Shaping a nanobody interface against an ABM domain

The target was an ABM domain-containing protein from Actinomycetes, and the sequence used may represent only one domain of it.

Target sequence: MILIVLKAQIRPEKRTEWLAGIDRYTQQVRSEPGNISFDYYQNAGDENEFVLVEVFADSAAGDAHVATQHAQEFFPFMATVVAEKPRINYQNLDGDAWSEMAEVTPVD

The binder was a nanobody of 124 residues, and both chains are numbered sequentially as shown.

Starting binder sequence: QVQLVESGGGLVQAGGSLTLSCVASGRTLGSYVIGWFRQAPGKEREFVAAISLMIGRTNYADSVKGRFTISRDDAKNTVYLQMNSLKPEETAVYYCAALLGLSLEGFGEDDYYWGQGTQVTVSS

This is the structural model for those sequences.
């Protein structure tokens, strides 16, 4: 299982373009056979910092993702909206990376 | 549509050093895994080293580990292979190859964009 965490600082004046672009890209990535999940989040303490959490079935799925037309078009688009080079963490993990948090059960 | 041109080959004495360059045109290399391969006369092409440019990871053949270093210059759209302590058995044509992707695991299985090659001759 491939886990990718990407951190991007967005230029404030490009924020509207970014949100439209990442929304469209999210739908395109989620349609890939090898994508397990693709989600983006805004940092609550910095409205211009975004984190992407991406999960792919295996390394072949991650490689196929990069080779898609929508990914190849999205990367140049990102260059127009980021304030600095994004940071990426790529991990090839065995098994399911998610477990239920036993310490926390919602209350009524 | 990426095109690759190797350079920096030549004649060197055993124990010497060379730096090979792989210059790309047509597309930027940032989404590619770039590898160096070599082929001696009458032998199969063999893997030397690779770099995943998006995630910055490298892999080396055991025979070159510690002596060869793969590196990049994004502004020049170029990948380098620094070859130190060269041995006569490393005489070969050296090729660079490019494949879209992230992982080094699948490198060698699919259609590559190949350069023309550059001759390295290591005299004893």
């Amino acid at each position: 299982m491939i886990l990718i965490v990407l951190k991007a600082q967005i230029r404030p004046e490009k924020r509207t373009e970014w949100l439209a672009g990442i929304d469209r890209y999210t739908q395109q990535v989620r349609s890939e056979p090898g994508n397990i999940s693709f989600d983006y989040y805004q940092n609550a303490g910095d409205e211009n910092e975004f984190v992407l959490v991406e999960v792919f079935a295996d390394s072949a799925a991650g490689d196929a993702h990069v080779a898609t037309q929508h990914a190849q078009e999205f990367f140049p688009f990102m260059a127009t909206v980021v304030a600095e080079k994004p940071r990426i963490n790529y991990q090839n993990l065995d098994g399911d990376a998610w477990s239920e948090m036993a310490e926390v059960t919602p209350v009524d | 549509q990426v095109q690759l041109v190797e350079s920096g080959g030549g004649l060197v004495q055993a124990g010497g050093s060379l730096t090979l360059s792989c210059v790309a045109s047509g597309r930027t290399l940032g989404s590619y895994v770039i590898g160096w391969f070599r082929q001696a006369p009458g032998k199969e092409r063999e893997f030397v080293a690779a770099i995943s440019l998006m995630i910055g990871r490298t892999n080396y053949a055991d025979s070159v580990k510690g002596r060869f270093t793969i590196s990049r210059d994004d502004a020049k759209n170029t990948v380098y292979l620094q070859m130190n302590s060269l041995k006569p058995e490393e005489t070969a044509v050296y090729y660079c190859a490019a494949l879209l992707g992230l992982s080094l695991e699948g490198f060698g299985e699919d259609d590559y964009y190949w350069g023309q090659g550059t001759q390295v001759t290591v005299s004893s």

The site combined a helical surface of the target, including Ser59, Asp63, Val66, Ala67, Gln72 and Phe75, with strand residues Ile88 and Tyr90. The binder's CDR1 loop lay near Gln72, CDR2 reached the strand, and CDR3 ran along the helix bearing Asp63. All structures were predicted, and every binding outcome was computed from their interfaces rather than measured. Each candidate was built on, and compared with, the best design so far, called the baseline.

The first candidate carried G101H in CDR3, where the binder's Gly101 only grazed target Asp63 and Val66. The predicted effect was a far looser hold on the target. The variant could not be placed reliably, and the substitution was dropped. Glycine has no side chain, so the histidine ring may have crowded the helix or distorted the loop.

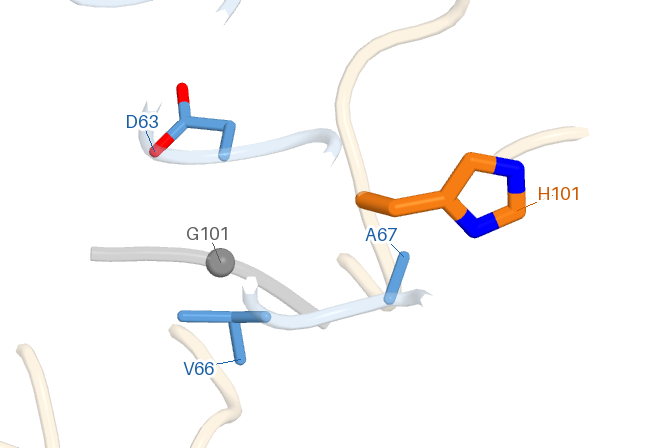
G101H laid onto the earlier pose near target Asp63, Val66 and Ala67, with the old side chain gray, the new one orange and target residues blue. Dashes in these pictures mark polar contacts in a single prediction; the discussion ignores those that don't recur across predictions.

The next candidate combined L99K and L102I in CDR3. The binder's Leu99 had no steady contact, while Leu102 rested against target Val66 and Tyr90 and hydrogen-bonded to Asp63 through its backbone. The modeled complex suggested tighter binding, and the pair entered the baseline. Lys99 formed a salt bridge with Asp63 and Ile102 kept the leucine's contacts, although binder Ser103 lost its side-chain bond to Asp63. Charge pairing was a plausible source of the gain, but neither substitution was tested alone.

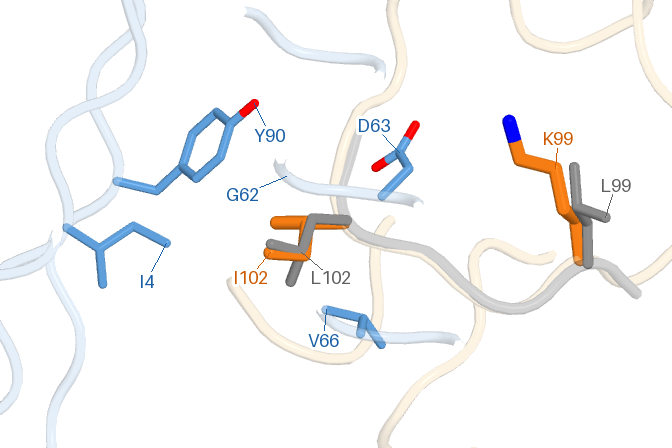
L99K and L102I beside target Ile4, Gly62, Asp63, Val66 and Tyr90.

G101I then replaced the glycine that skimmed target Asp63 and Val66. Relative to the baseline, predicted affinity fell sharply, and the glycine was retained. Again no dependable binding arrangement emerged. Since an aliphatic side chain fared as badly as a polar ring, the likely difficulty was size or backbone geometry.

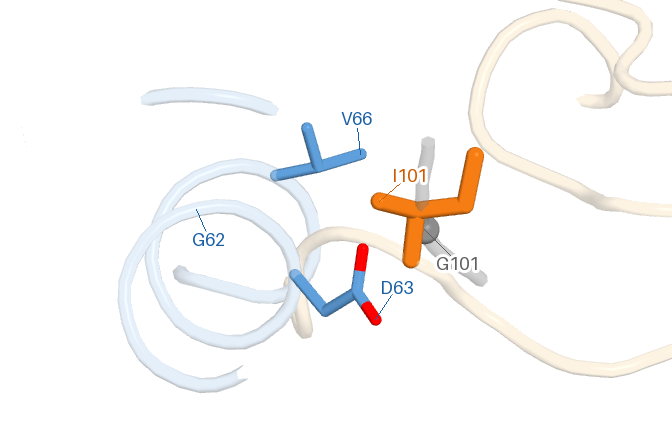
G101I laid onto the earlier pose near target Gly62, Asp63 and Val66.

S103N altered a CDR3 serine whose backbone hydrogen-bonded to target Asp63. This variant was predicted to perform worse than the baseline and was set aside. Asn103 kept the backbone bond and touched Ser59, but binder Arg27 and Leu100 both lost contact with target Gln72. The larger side chain may have shifted the binder enough to disturb the other end of the site.

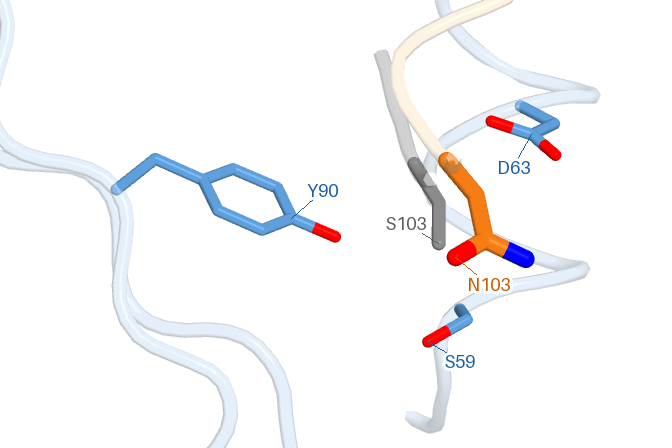
S103N beside target Ser59, Asp63 and Tyr90.

M54W in CDR2 was paired with E105L in CDR3. The binder's Met54 lay against target Val66 and Phe75, and Glu105 hydrogen-bonded to Ser59 and Asn92. With both substitutions, predicted binding went down steeply, and neither was kept. The model found no trustworthy placement for the binder. A rigid tryptophan might not have fitted where a flexible methionine did, and leucine could not supply the glutamate's bonds, but these effects could not be separated.

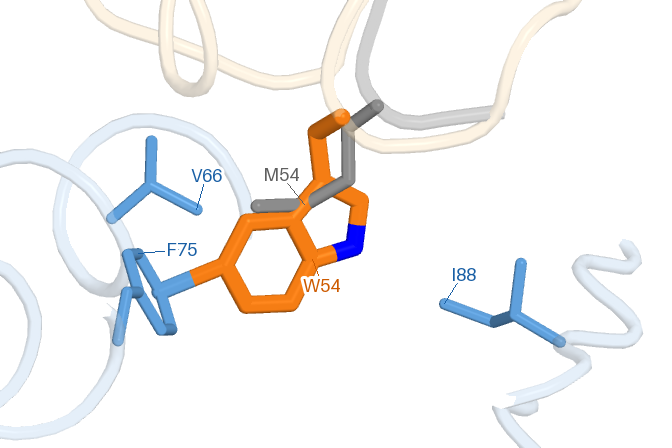
M54W beside target Val66, Phe75 and Ile88.

G106F changed a CDR3 glycine that had no steady contact with the target. The computed effect was a tighter hold, and this candidate became the baseline. Phe106 made no steady contact either, but binder Ser103 regained its side-chain bond to Asp63, and Phe107 settled against Ser59 and Ala60. Meanwhile, binder Ser31 lost contact with Phe75, and Glu105 lost its bond to Asn92. The benefit was presumably indirect, perhaps because replacing a flexible glycine favored a suitable loop shape.

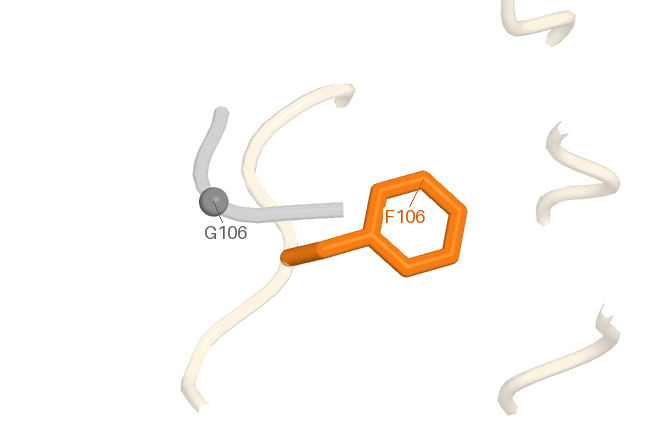
G106F, with no target residue close enough to be drawn.

I55D introduced a charge in CDR2, where the binder's Ile55 sat against target Ile88 and Tyr90. The model suggested that this greatly loosened binding, so the isoleucine stayed. Asp55 scarcely reached either residue. Binder Met54 also lost Val66 and Phe75, and Arg57 lost its bond to the Tyr90 backbone, while CDR3 added contacts with Gly62 and Ser59. A carboxylate is costly to bury against nonpolar groups, which probably explained the wider retreat of CDR2.

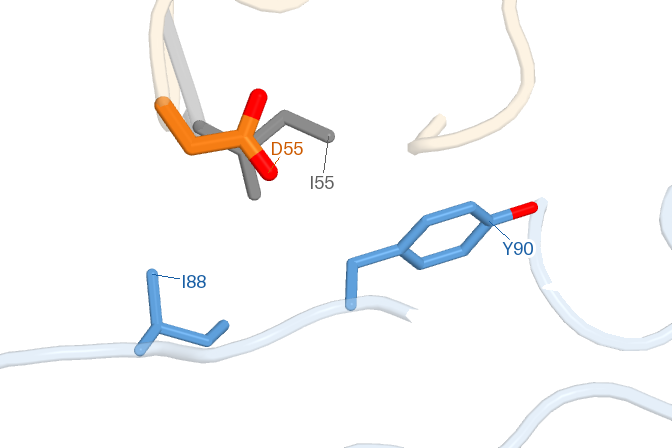
I55D beside target Ile88 and Tyr90.

E105L was next made alone, at a binder glutamate that now only brushed target Ser59 and Asp63. Predicted affinity was lowered, and the substitution was discarded. Leu105 had no steady contact, the side-chain bond from Ser103 to Asp63 disappeared, and Phe107 left Ser59 and Ala60. The glutamate may have helped position the loop at this polar edge of the site.

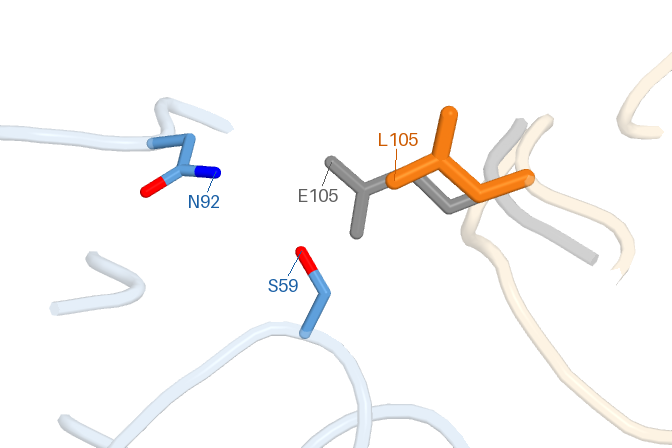
E105L beside target Ser59 and Asn92.

T28N changed a CDR1 threonine that made no steady contact with the target. The variant was predicted to outperform the baseline and replaced it. Asn28 hydrogen-bonded to both the backbone and side chain of target Gln72 and leaned on Pro76, while binder Met54 gained contact with Ile88. The asparagine amide, able to donate and accept hydrogen bonds, apparently had the reach and geometry that threonine lacked.

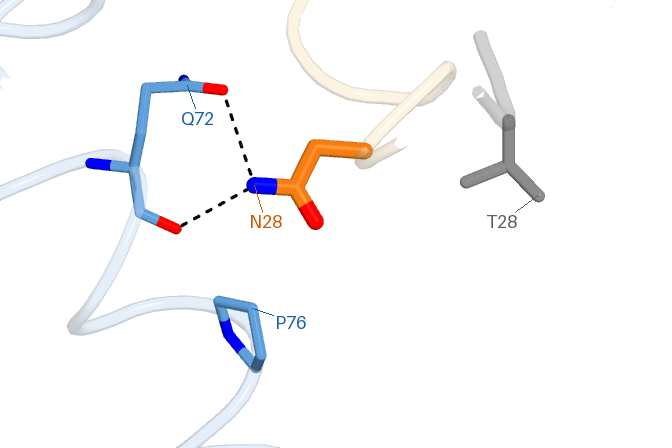
T28N beside target Gln72 and Pro76, with the old binder laid onto the new pose.

N28S and S31A were made together in CDR1. Both original residues hydrogen-bonded to target Gln72, and Asn28 also touched Pro76. Predicted binding went down, and the baseline stood. Ser28 made only marginal contact with Gln72, and Ala31 lay against Phase-neighboring Phe75 instead. The lost polar bonds probably accounted for the decline, though the share due to each substitution was unknown.

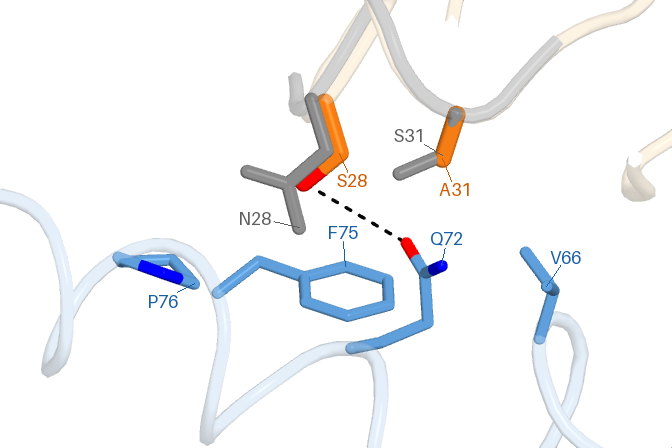
N28S and S31A beside target Val66, Gln72, Phe75 and Pro76.

G108D replaced a CDR3 glycine with no steady target contact. The modeled hold was neither tighter nor looser, and the substitution was not adopted. Asp108 also stayed clear of the target, so its charge presumably had little to attract or repel.

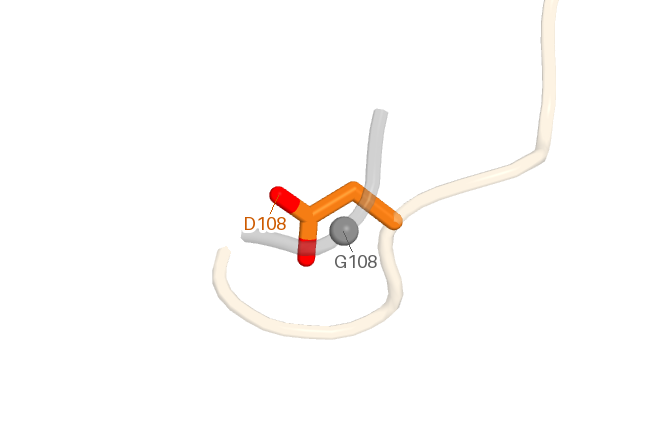
G108D, with no target residue close enough to be drawn.

G101H was repeated on the current baseline, whose Gly101 still lightly touched target Asp63 and Val66. The modeled complex suggested looser binding, so the glycine remained. This time His101 lay against Asp63 and hydrogen-bonded to it, but the salt bridge from binder Lys99 was lost. As with the earlier substitutions here, a side chain seemed hard to accommodate, even one that made a bond of its own.

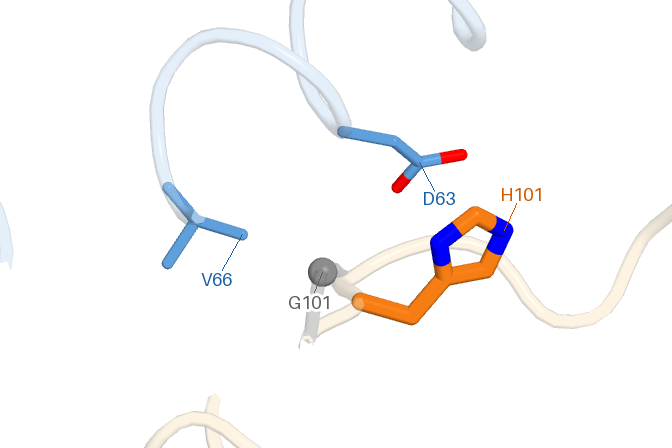
G101H beside target Asp63 and Val66.

L100S shortened a CDR3 leucine that rested on target Ala67. Relative to the baseline, computed affinity was lowered, and the leucine was kept. Ser100 still touched Ala67 and binder Ser31 gained contact with Phe75, but Asn28 lost Pro76. A small polar side chain probably buried less nonpolar surface, even though the contact with Ala67 persisted.

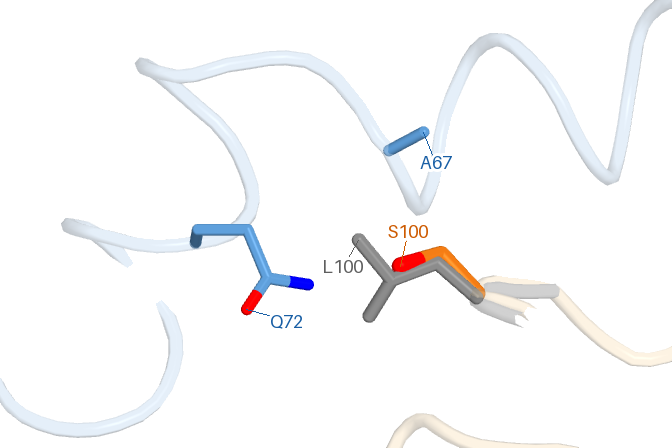
L100S beside target Ala67 and Gln72.

N28Y replaced the binder asparagine that bonded to target Gln72 and touched Pro76. The variant performed worse in the prediction and was not carried forward. Tyr28 had no steady contact, and binder Met54 lost Ile88. Together with the threonine and serine variants, this suggested that a hydroxyl group, whether on a short or a long side chain, could not replace the amide.

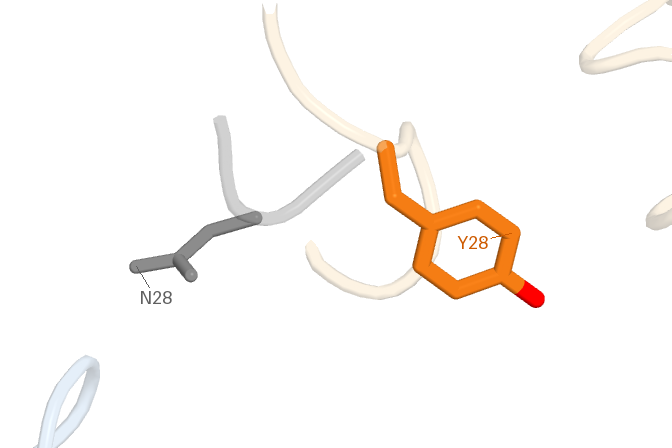
N28Y, with the old binder laid onto the new pose and no target residue close enough to be drawn.

D110A removed a charge from a CDR3 position with no steady target contact. Predicted binding stayed about the same, as did the baseline. Ala110 likewise made no steady contact, suggesting that the charge had contributed little to recognition.

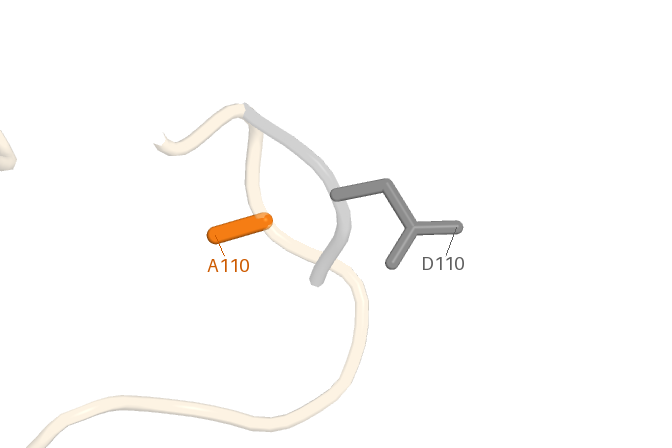
D110A, with no target residue close enough to be drawn.

K99R exchanged the binder lysine that formed a salt bridge with target Asp63. The computed hold was essentially unchanged, and lysine was retained. Arg99 made the same bridge, so positive charge appeared to matter more than the shape of the group carrying it.

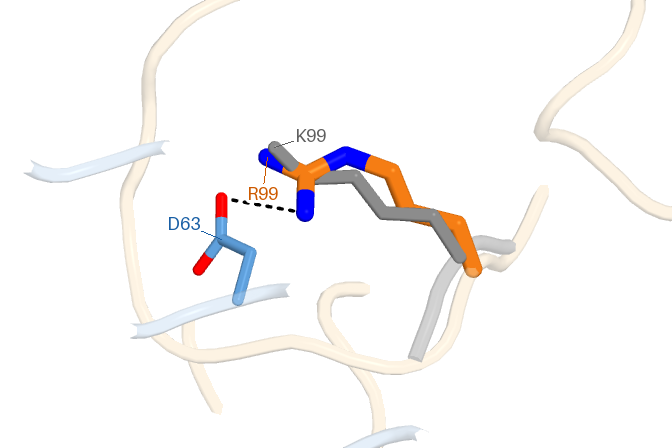
K99R beside target Asp63.

F107L replaced the CDR3 phenylalanine lying against target Ala60. The model suggested no appreciable change in binding, and the baseline was left alone. Leu107 had no steady contact, implying that the ring's contact with Ala60 was worth little.

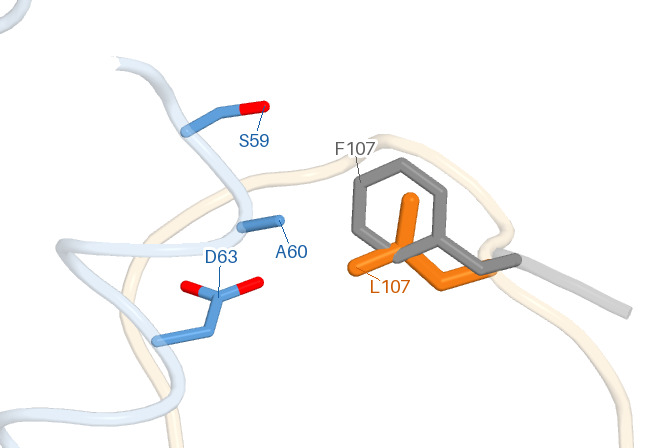
F107L beside target Ser59, Ala60 and Asp63.

F107I put a beta-branched side chain in place of the same ring beside target Ala60. Predicted affinity was neither raised nor lowered, and phenylalanine stayed. Ile107 also lost the contact, supporting the view that this position was peripheral.

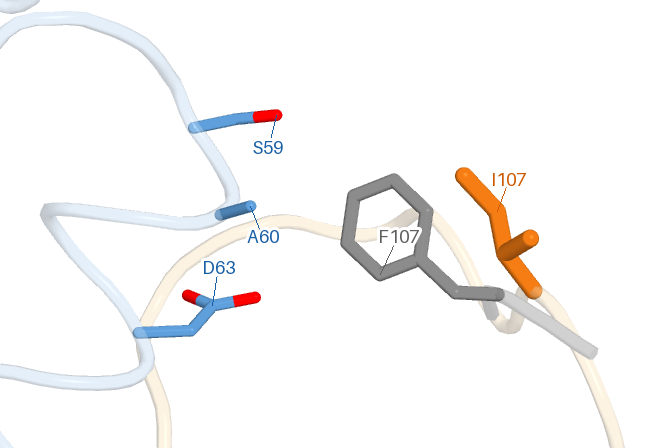
F107I beside target Ser59, Ala60 and Asp63.

S31I replaced the CDR1 serine that hydrogen-bonded to target Gln72. This variant was predicted to perform far worse than the baseline and was rejected. Ile31 touched Val66, Gln72 and Phe75, but the serine's bond was gone, binder Asn28 lost its side-chain bond to Gln72, and Met54 lost Ile88. The added bulk probably disrupted the surrounding polar bonds, a cost that new nonpolar contacts did not repay.

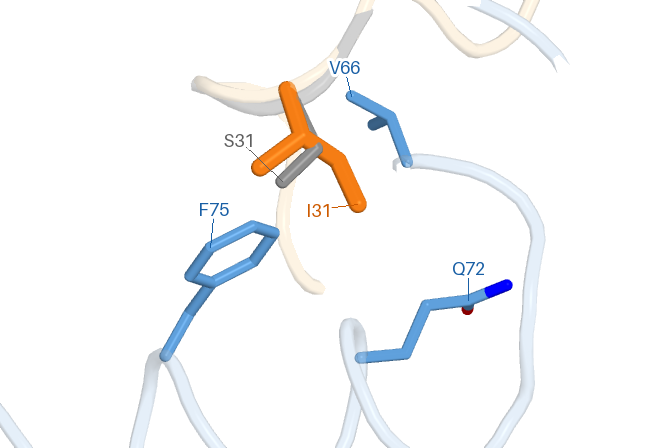
S31I beside target Val66, Gln72 and Phe75.

The best design overall carried T28N, L99K, L102I and G106F. It was predicted to bind far better than the starting nanobody, with a confidently modeled interface.

Final binder sequence: QVQLVESGGGLVQAGGSLTLSCVASGRNLGSYVIGWFRQAPGKEREFVAAISLMIGRTNYADSVKGRFTISRDDAKNTVYLQMNSLKPEETAVYYCAAKLGISLEFFGEDDYYWGQGTQVTVSS

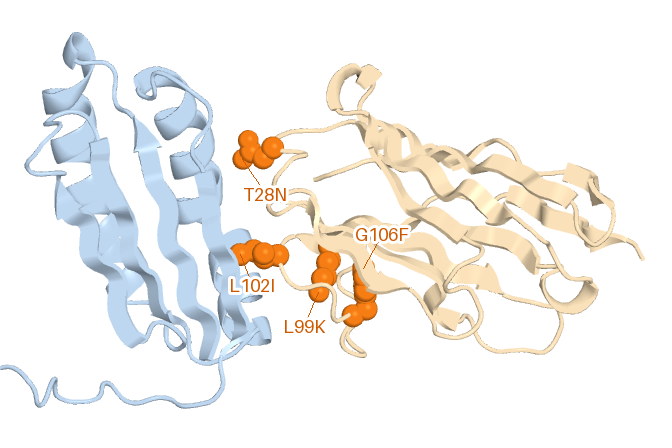
The final complex, with the target pale blue, the binder pale orange and side chains that differ from the start shown as orange spheres.

The predictions favored a binder with polar anchors on either side of a nonpolar center. Target Gln72 was best met by asparagine at binder position 28 and serine at 31. Target Asp63 suited lysine or arginine at 99, supported by the backbone at 102 and 103 and the Ser103 hydroxyl. Between these anchors, the binder's Met54, Ile55, Leu100 and Ile102 covered target Val66, Ala67, Phe75, Ile88 and Tyr90, while Arg57 bonded to the Tyr90 backbone. The models also preferred Glu105 near target Ser59 and, apparently for loop shape, Phe106, whereas binder positions 107, 108 and 110 tolerated the substitutions tried. They argued against replacing Gly101, adding bulk at 31 or 103, losing the amide at 28, placing a negative charge at 55, shrinking Leu100 to serine or making position 105 nonpolar.